# Fitting a minibinder to the helical face of RelE

The site on the bacterial addiction module toxin RelE poses a problem of mixed chemistry. Aromatic and aliphatic side chains lie among small polar groups, lysines and arginine, on helices bordered by a strand. A binder has to cover the nonpolar surface while leaving the polar groups either partnered or solvated.

Target sequence: MYELRYSNQFKRQYKKLRCSGRKRIVNELSAVVSLLAKGAVLPDKYHNHKLTGDLKNCWECHIAPDWLLFYKIYGDIVVLELVAMGSHGNLFK

Starting minibinder, 84 residues: MKSKEELKEEFLKLQEEYVKEGNHGAMLVSFAEFFESVAAIAGPKMAAKAPNYLGEFFAILVENEDDLEKIKELADKVIKEAKQ

A model of the two together, with the target as the first chain:
């Protein structure tokens, strides 16, 4: 069983997700985080994988096509980050 | 063996202990286990609501500073809905 830690950025992105009305995606996120806290294997549909390069002990999984959950594992602690992929489209307004 | 009310009382006692430690992982896992135990008594209609209740509980942890009064209200709501 893992302790969970949240960045301020995670909390801001979580609030955006909750306010978006995308309740199904909110529920998927909560389910994934529950499995991570248990130390359980994530279902294949989340495409969970370890990141390469300089991102030590960092993992990525797909909550939805436009929402990614990143997490790092430090012993028995999981640190969470949430990223909205749709924000990249604003670069070419 | 255990009634839904006994499951709730045990769950809330664990929450009080875990909140003192700041252990959101243990709080979330014990809520999931509490819900699963209640749903095992109440049947598959209740079990299908697990994603919604897990989402509500996680929101309390992230957005409401693990507010024990809100956690108690949610546990009461789970028991109320698990009754016919």
């Amino acid at each position: 069983m893992y302790e969970l830690r949240y960045s301020n950025q995670f909390k801001r992105q979580y609030k955006k997700l909750r306010c978006s009305g995308r309740k199904r995606i909110v529920n998927e996120l909560s389910a994934v985080v529950s499995l991570l806290a248990k130390g359980a294997v994530l279902p294949d549909k989340y495409h969970n994988h370890k990141l390469t390069g300089d991102l030590k002990n960092c993992w990525e999984c797909h909550i939805a096509p436009d929402w990614l959950l990143f997490y790092k594992i430090y012993g028995d602690i999981v640190v969470l980050e949430l990223v909205a992929m749709g924000s990249h489209g604003n670069l070419f307004k | 063996m255990k009634s839904k009310e006994e499951l709730k009382e045990e769950f809330l006692k664990l929450q009080e202990e875990y909140v003192k430690e700041g252990n959101h992982g243990a709080m979330l896992v014990s809520f999931a286990e509490f819900f699963e135990s209640v749903a095992a008594i109440a049947g598959p209609k209740m079990a299908a609501k697990a994603p919604n209740y897990l989402g509500e509980f996680f929101a309390i942890l992230v957005e409401n500073e693990d507010d024990l009064e809100k956690i108690k209200e949610l546990a009461d709501k789970v028991i109320k809905e698990a009754k016919q």

All structures and binding changes here are computational predictions, not experimental observations. Each design adds substitutions to the working design, the best so far, which is initially the starting sequence.

## 1. V29W/L61S

According to the structural model, V29W/L61S greatly decreases binding. On binder helix 2, V29 rests against target M1, A37 and K38; tryptophan loses A37, perhaps because it is too bulky. On helix 3, S61 replaces a glancing contact with a hydrogen bond to target Y6. Either substitution could be responsible, and neither is kept.

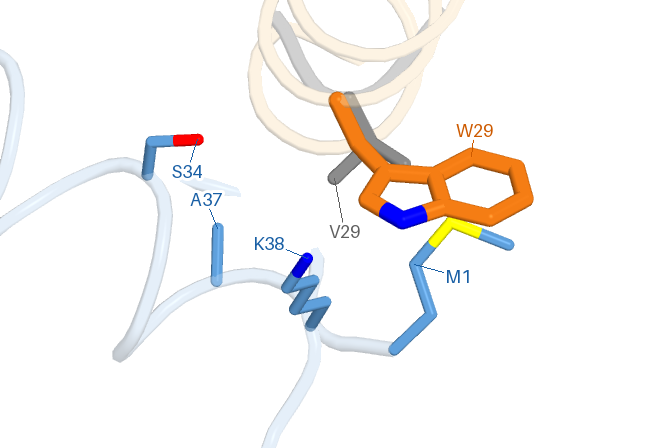
V29W beside target M1, A37 and K38, with the old side chain gray, the new one orange and target residues blue. Dashes in these pictures mark polar contacts in a single prediction; only those that persist from model to model count as bonds in the text.

## 2. V29M/E63H

With V29M/E63H included, the binder is predicted to fall far below the working design. No reliable bound structure emerges. Binder E63, on helix 3, ordinarily lies against target Y14 and forms a salt bridge with R18, which a mostly neutral histidine is unlikely to replace. The longer methionine may also fit poorly.

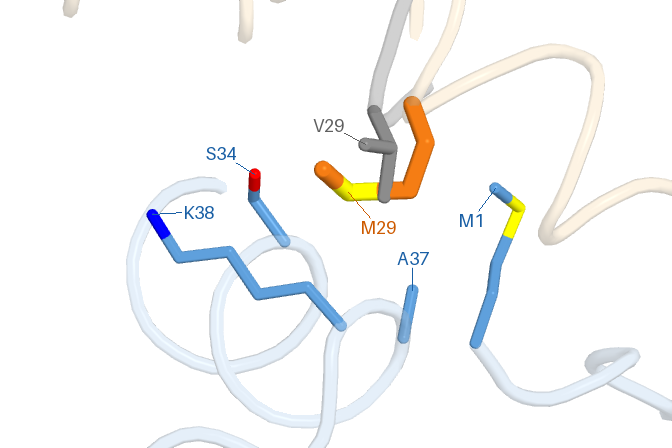
V29M with target M1, S34, A37 and K38.

## 3. V29G/G55H

The V29G/G55H substitutions sharply reduce predicted affinity. H55, on binder helix 3, reaches further than glycine, hydrogen bonding to target R18 and N27 and touching V26. G29, however, loses target A37 and only grazes M1 and K38. Lost packing and a more flexible helix may outweigh the new bonds, though histidine could carry its own cost.

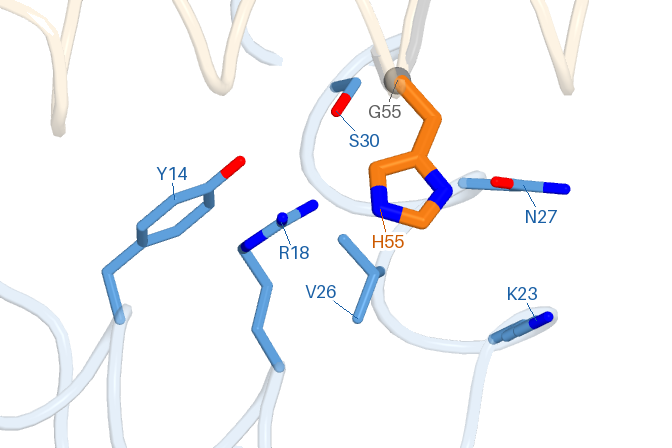
G55H with target R18, V26, N27 and S30.

## 4. F58I/V62N

In the model, F58I/V62N weakens binding severely. Both original residues project from binder helix 3: F58 contacts target Y6, F10, Y14, L29, S30 and V33, while V62 meets the same aromatics and K11. The variant cannot be placed with confidence, but reshaping one hydrophobic residue and making its neighbour polar plausibly disrupts this shared patch.

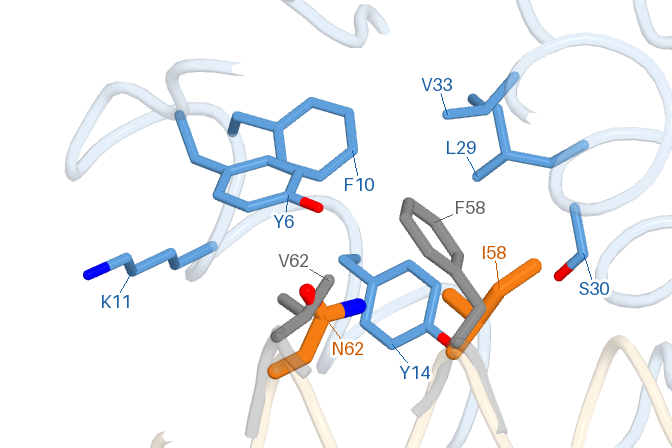
F58I/V62N laid onto the working design's pose, near target Y6, F10, Y14 and V33.

## 5. F58I/L61F

A binder carrying F58I/L61F is expected to underperform the working design by a wide margin. The pair removes a ring from the target's hydrophobic patch and adds one where binder L61 only brushes target Y6. The new contacts are uncertain, so it is only an inference that the peripheral ring cannot compensate.

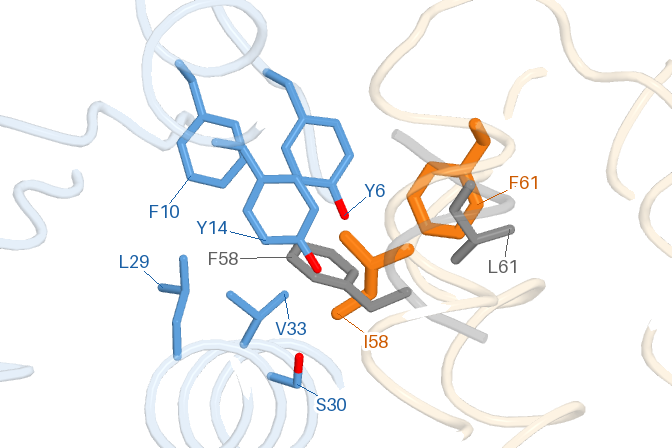
F58I/L61F with target Y6, F10, Y14 and V33.

## 6. F58Y/E63Q

The F58Y/E63Q pair greatly lowers computed affinity and leaves the binding geometry unresolved. Both changes look conservative, yet tyrosine brings a hydroxyl toward largely nonpolar target surface, and glutamine removes the charge that pairs with target R18. Either could account for the loss.

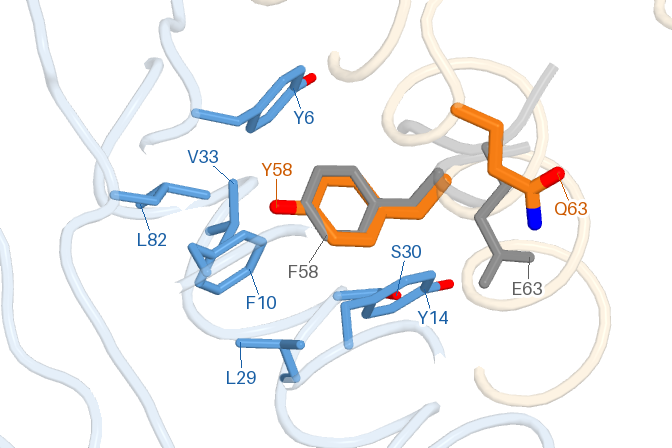
F58Y/E63Q with target Y6, F10, Y14 and L29.

## 7. H24N/V29I

The model indicates that H24N/V29I decreases binding. On binder helix 2, H24 leans on target Y6; asparagine instead hydrogen bonds to Y6 and the L4 backbone, and also packs against L4. I29 retains valine's target partners, M1, A37 and K38. These contacts do not explain the decline.

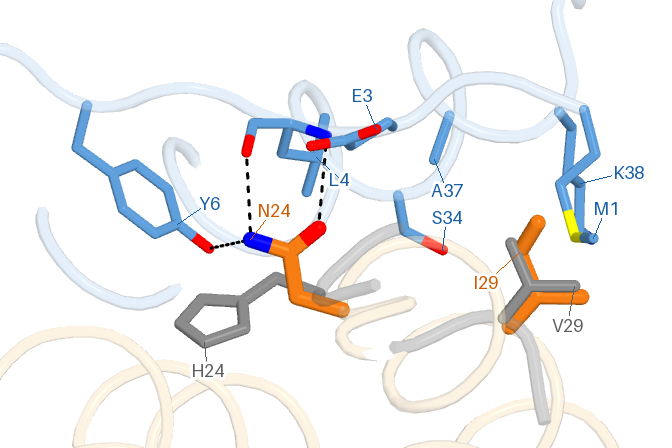
H24N/V29I with target M1, L4, Y6, A37 and K38.

## 8. L54E/F58Y

With L54E/F58Y present, predicted binding falls far short of the working design, still the starting sequence. L54, on binder helix 3, covers target S30, A31 and S34. No dependable pose is available, but glutamate there could bury an unpaired charge. Tyrosine at binder position 58 again accompanies a large loss, without being tested alone.

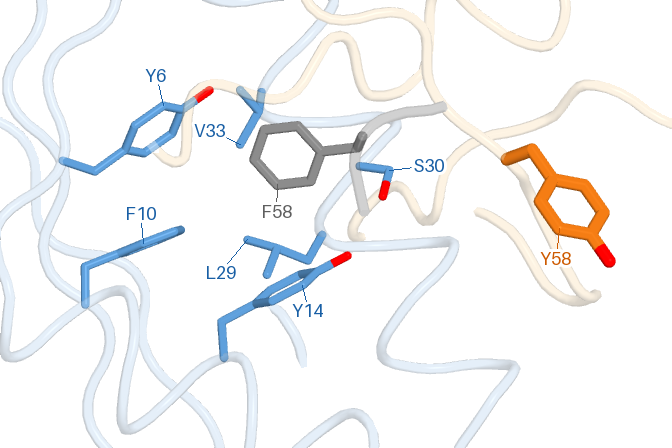
F58Y laid onto the working design's pose, near target Y6, F10, Y14 and V33.

## 9. E21K/A59P

The E21K/A59P substitutions enhance predicted affinity, and both enter the working design. Position 21, on binder helix 1, has no persistent target contact before or after. On helix 3, proline keeps alanine's packing against target Y14 and R18 but loses the backbone hydrogen bond to Y14. Elsewhere, binder H24 gains packing with target L4 and binder E63 with target R18, while binder F58 loses target L29.

Proline's rigid ring may settle the local backbone in a useful position. Lysine could also contribute through overall charge or the binder's own fold, so the credit remains shared.

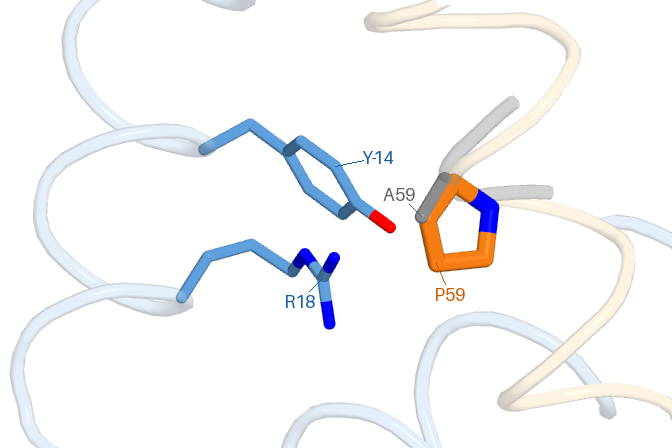
A59P with target Y14 and R18.

## 10. A26G/F58L

According to the model, A26G/F58L leaves binding essentially unaffected, and the pair is not adopted. Binder L58 retains target Y14, S30 and V33 but gives up Y6 and F10, and binder H24 loses target L4. Position 26, on binder helix 2, barely reaches the target's N-terminus either way. An aromatic ring at 58 appears dispensable.

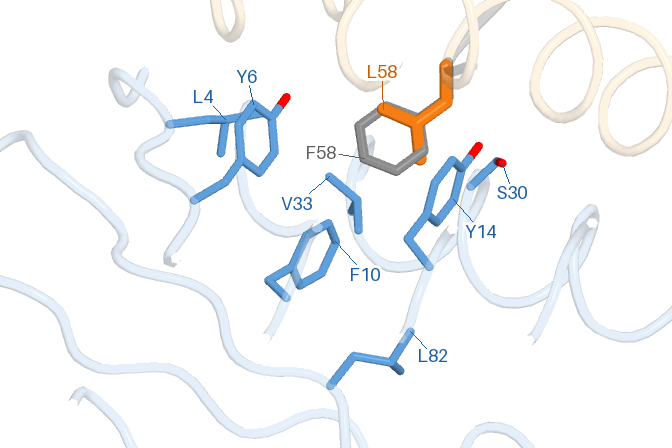
F58L with target Y6, F10, Y14, S30 and V33.

## 11. G55S/F58L

With G55S/F58L included, the binder is predicted to outbind the working design, and both substitutions are carried forward. Where glycine only skims the target, S55 hydrogen bonds to target N27 and S30. L58 again contacts target Y14, S30 and V33. Binder P51 gains contact with target N27, while binder H24 and L54 lose target L4 and A31, respectively.

Since F58L is neutral alongside A26G, serine is the likelier source of the gain. Its short hydroxyl side chain seems suited to the polar groups close by.

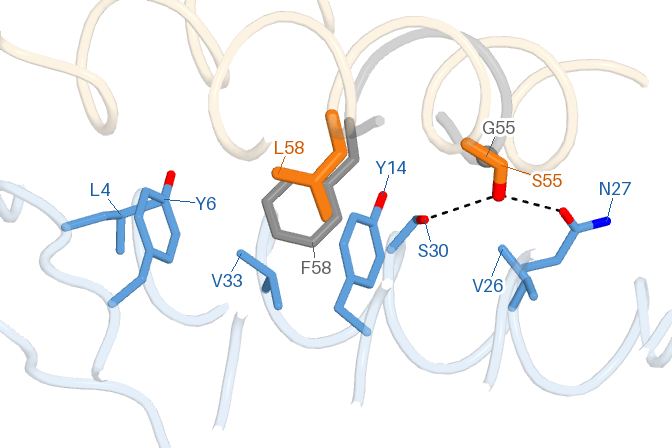
G55S/F58L with target Y14, N27, S30 and V33.

## 12. E16K/N52D

The E16K/N52D pair is neutral with respect to predicted affinity and is not retained. On binder helix 3, D52 preserves asparagine's hydrogen bond to target N27 and adds a salt bridge to K23. Binder V62 also picks up target K11, while position 16 on helix 1 makes no lasting contact. The cost of desolvating the charges may cancel the bridge's benefit.

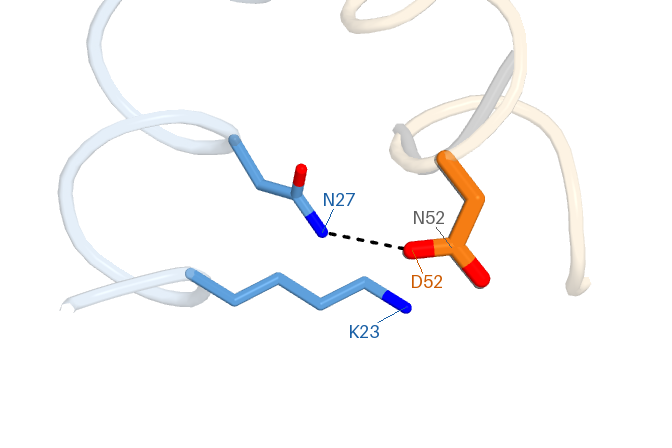
N52D with target K23 and N27.

## 13. K13E/A26G

In the structural model, K13E/A26G makes little difference to binding, so the working design stands. Binder position 13, on helix 1, has no steady partner with either charge, and G26 grazes target M1 and Y2 as alanine does. Binder V62 again gains target K11 without evident benefit.

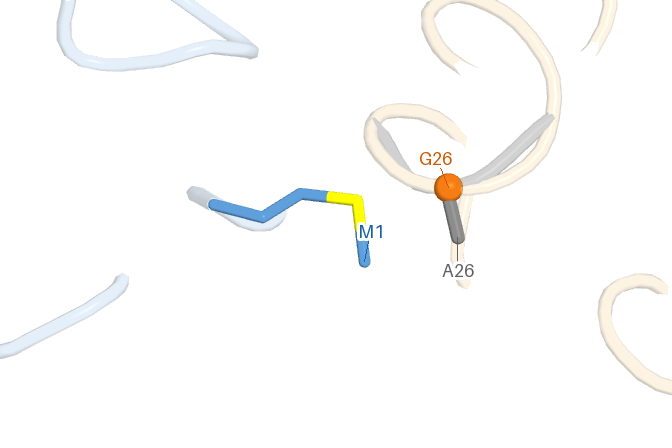
A26G beside target M1.

## 14. S55G/P59A

A binder carrying the S55G/P59A reversions is expected to underperform the working design. G55 forfeits the hydrogen bonds to target N27 and S30, while A59 recovers its backbone bond to target Y14. Packing is also lost between binder L54 and target S34, and between binder E63 and target R18. This supports keeping S55 and P59, without separating their contributions.

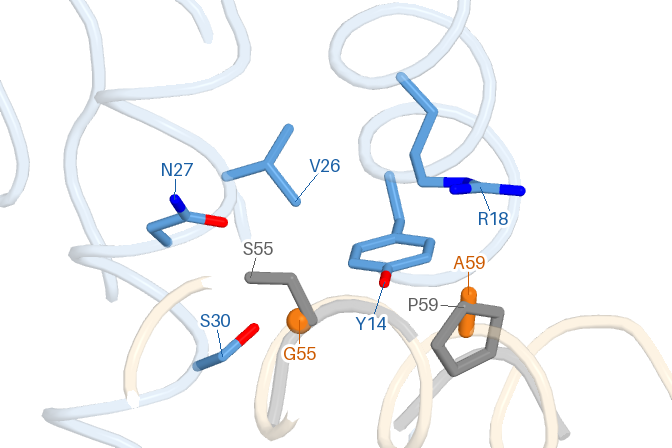
S55G/P59A with target Y14, R18, N27 and S30.

## 15. L54Y/V62I

The L54Y/V62I substitutions strongly reduce modelled affinity. Binder L54 sits against target S34, whereas tyrosine makes only marginal contact with S30 and S34. I62 keeps valine's target partners, Y6, F10 and Y14. A poorly seated ring at 54 is the more visible explanation, although crowding at 62 remains possible.

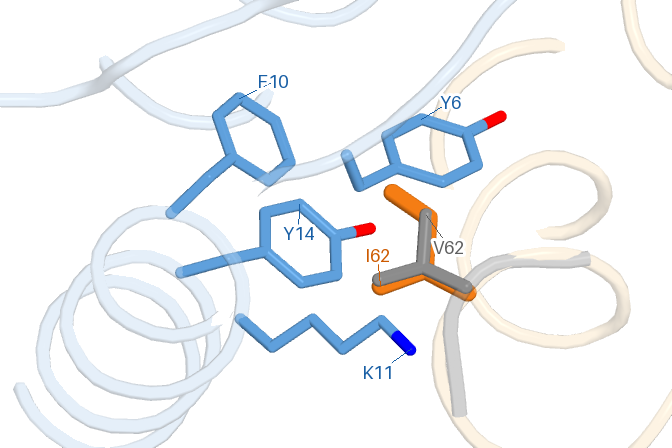
V62I with target Y6, F10, K11 and Y14.

## 16. N23E/L54I

The model predicts that N23E/L54I decreases binding. N23, in a binder loop, rests against target E3; glutamate largely loses that contact, possibly through charge repulsion. Yet I54 touches target S30 as well as S34, binder H24 and G25 gain backbone hydrogen bonds to target E3, and H24 regains target L4. The added contacts give no sign of the overall loss.

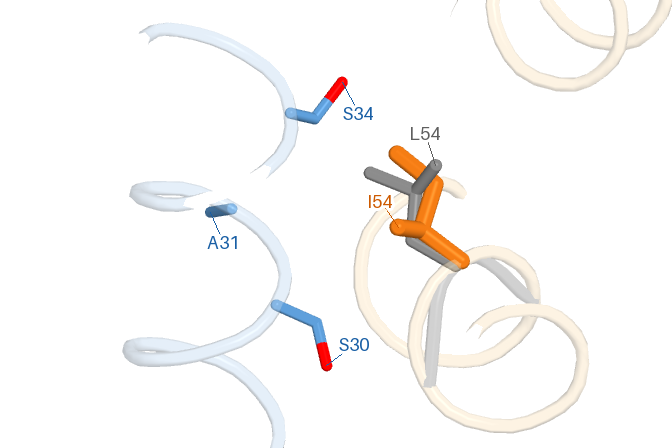
L54I with target S30, A31 and S34.

## 17. A26G/L58I

With A26G/L58I present, the binder is predicted to trail the working design. I58 meets the same target residues as leucine, Y14, S30 and V33. Binder G26 stays peripheral, and V62 gains target K11. The contacts alone offer no explanation. Because A26G also appears in neutral designs, suspicion falls on isoleucine, whose branch near the backbone may suit this helix less well.

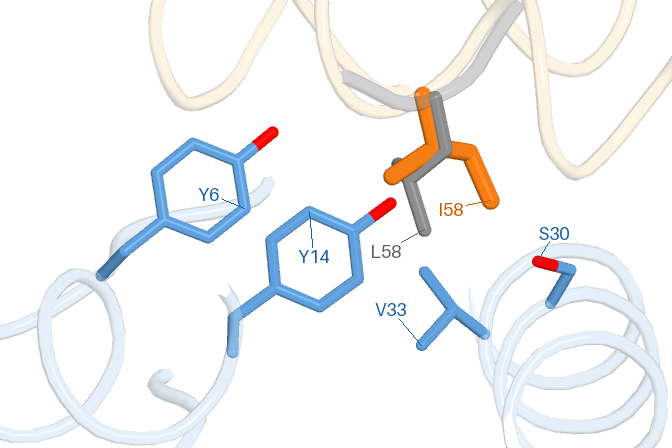
L58I with target Y6, Y14, S30 and V33.

## 18. L58I/V62K

The L58I/V62K pair steeply reduces predicted affinity, and no trustworthy complex results. Binder V62 normally lies against target Y6, F10 and Y14. Lysine would bring a charge into that aromatic patch, close to target K11, plausibly compounding any cost of isoleucine at 58.

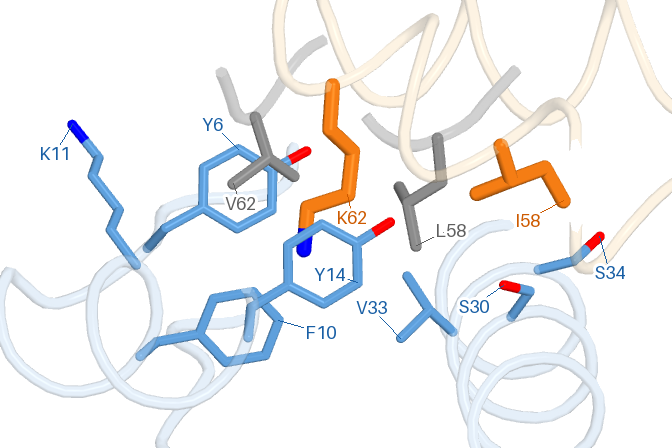
L58I/V62K laid onto the working design's pose, near target Y6, F10, K11 and Y14.

## The resulting binder and what RelE wants

Design 11 is the best overall. It carries E21K/G55S/F58L/A59P and is predicted to bind far better than the start, with a confidently modelled interface.

Final sequence: MKSKEELKEEFLKLQEEYVKKGNHGAMLVSFAEFFESVAAIAGPKMAAKAPNYLSEFLPILVENEDDLEKIKELADKVIKEAKQ

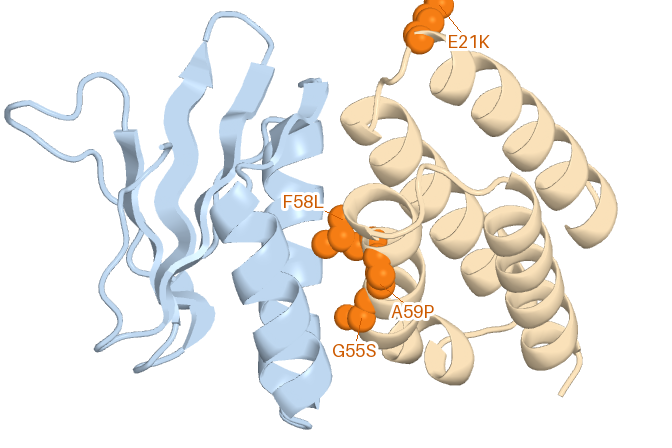
The whole final complex, with RelE pale blue, the binder pale orange and side chains that differ from the start as orange spheres.

The predictions favor an interface led by binder helix 3, with nonpolar side chains of modest size at its centre. L58 covers target Y14, S30 and V33, V62 meets target Y6, F10 and Y14, and L54 rests on target S34. Phenylalanine also appears acceptable at 58.

Around this centre, they favor short polar groups matched to nearby partners. Binder S55 bonds to target N27 and S30, while binder P51 packs against N27 and binder N52 bonds to it, with aspartate tolerated there. Binder P59 and an acidic E63 engage target Y14 and R18. Along the other edge, binder N23 and H24 meet target E3 and Y6, and the aliphatic L28 and V29 cover target V33, S34, M1, A37 and K38. Binder K21 is retained without a demonstrated role.

The predictions argue against isoleucine or tyrosine at binder position 58, polar or charged residues at 62, an acid at 23, removal of the charge at 63, and the replacements tried for V29 and L54. Each caution rests on paired substitutions, so individual blame is uncertain. Overall, the model favors preserving the hydrophobic fit while adding polar contacts, since an extra hydrogen bond or salt bridge does not reliably improve predicted binding.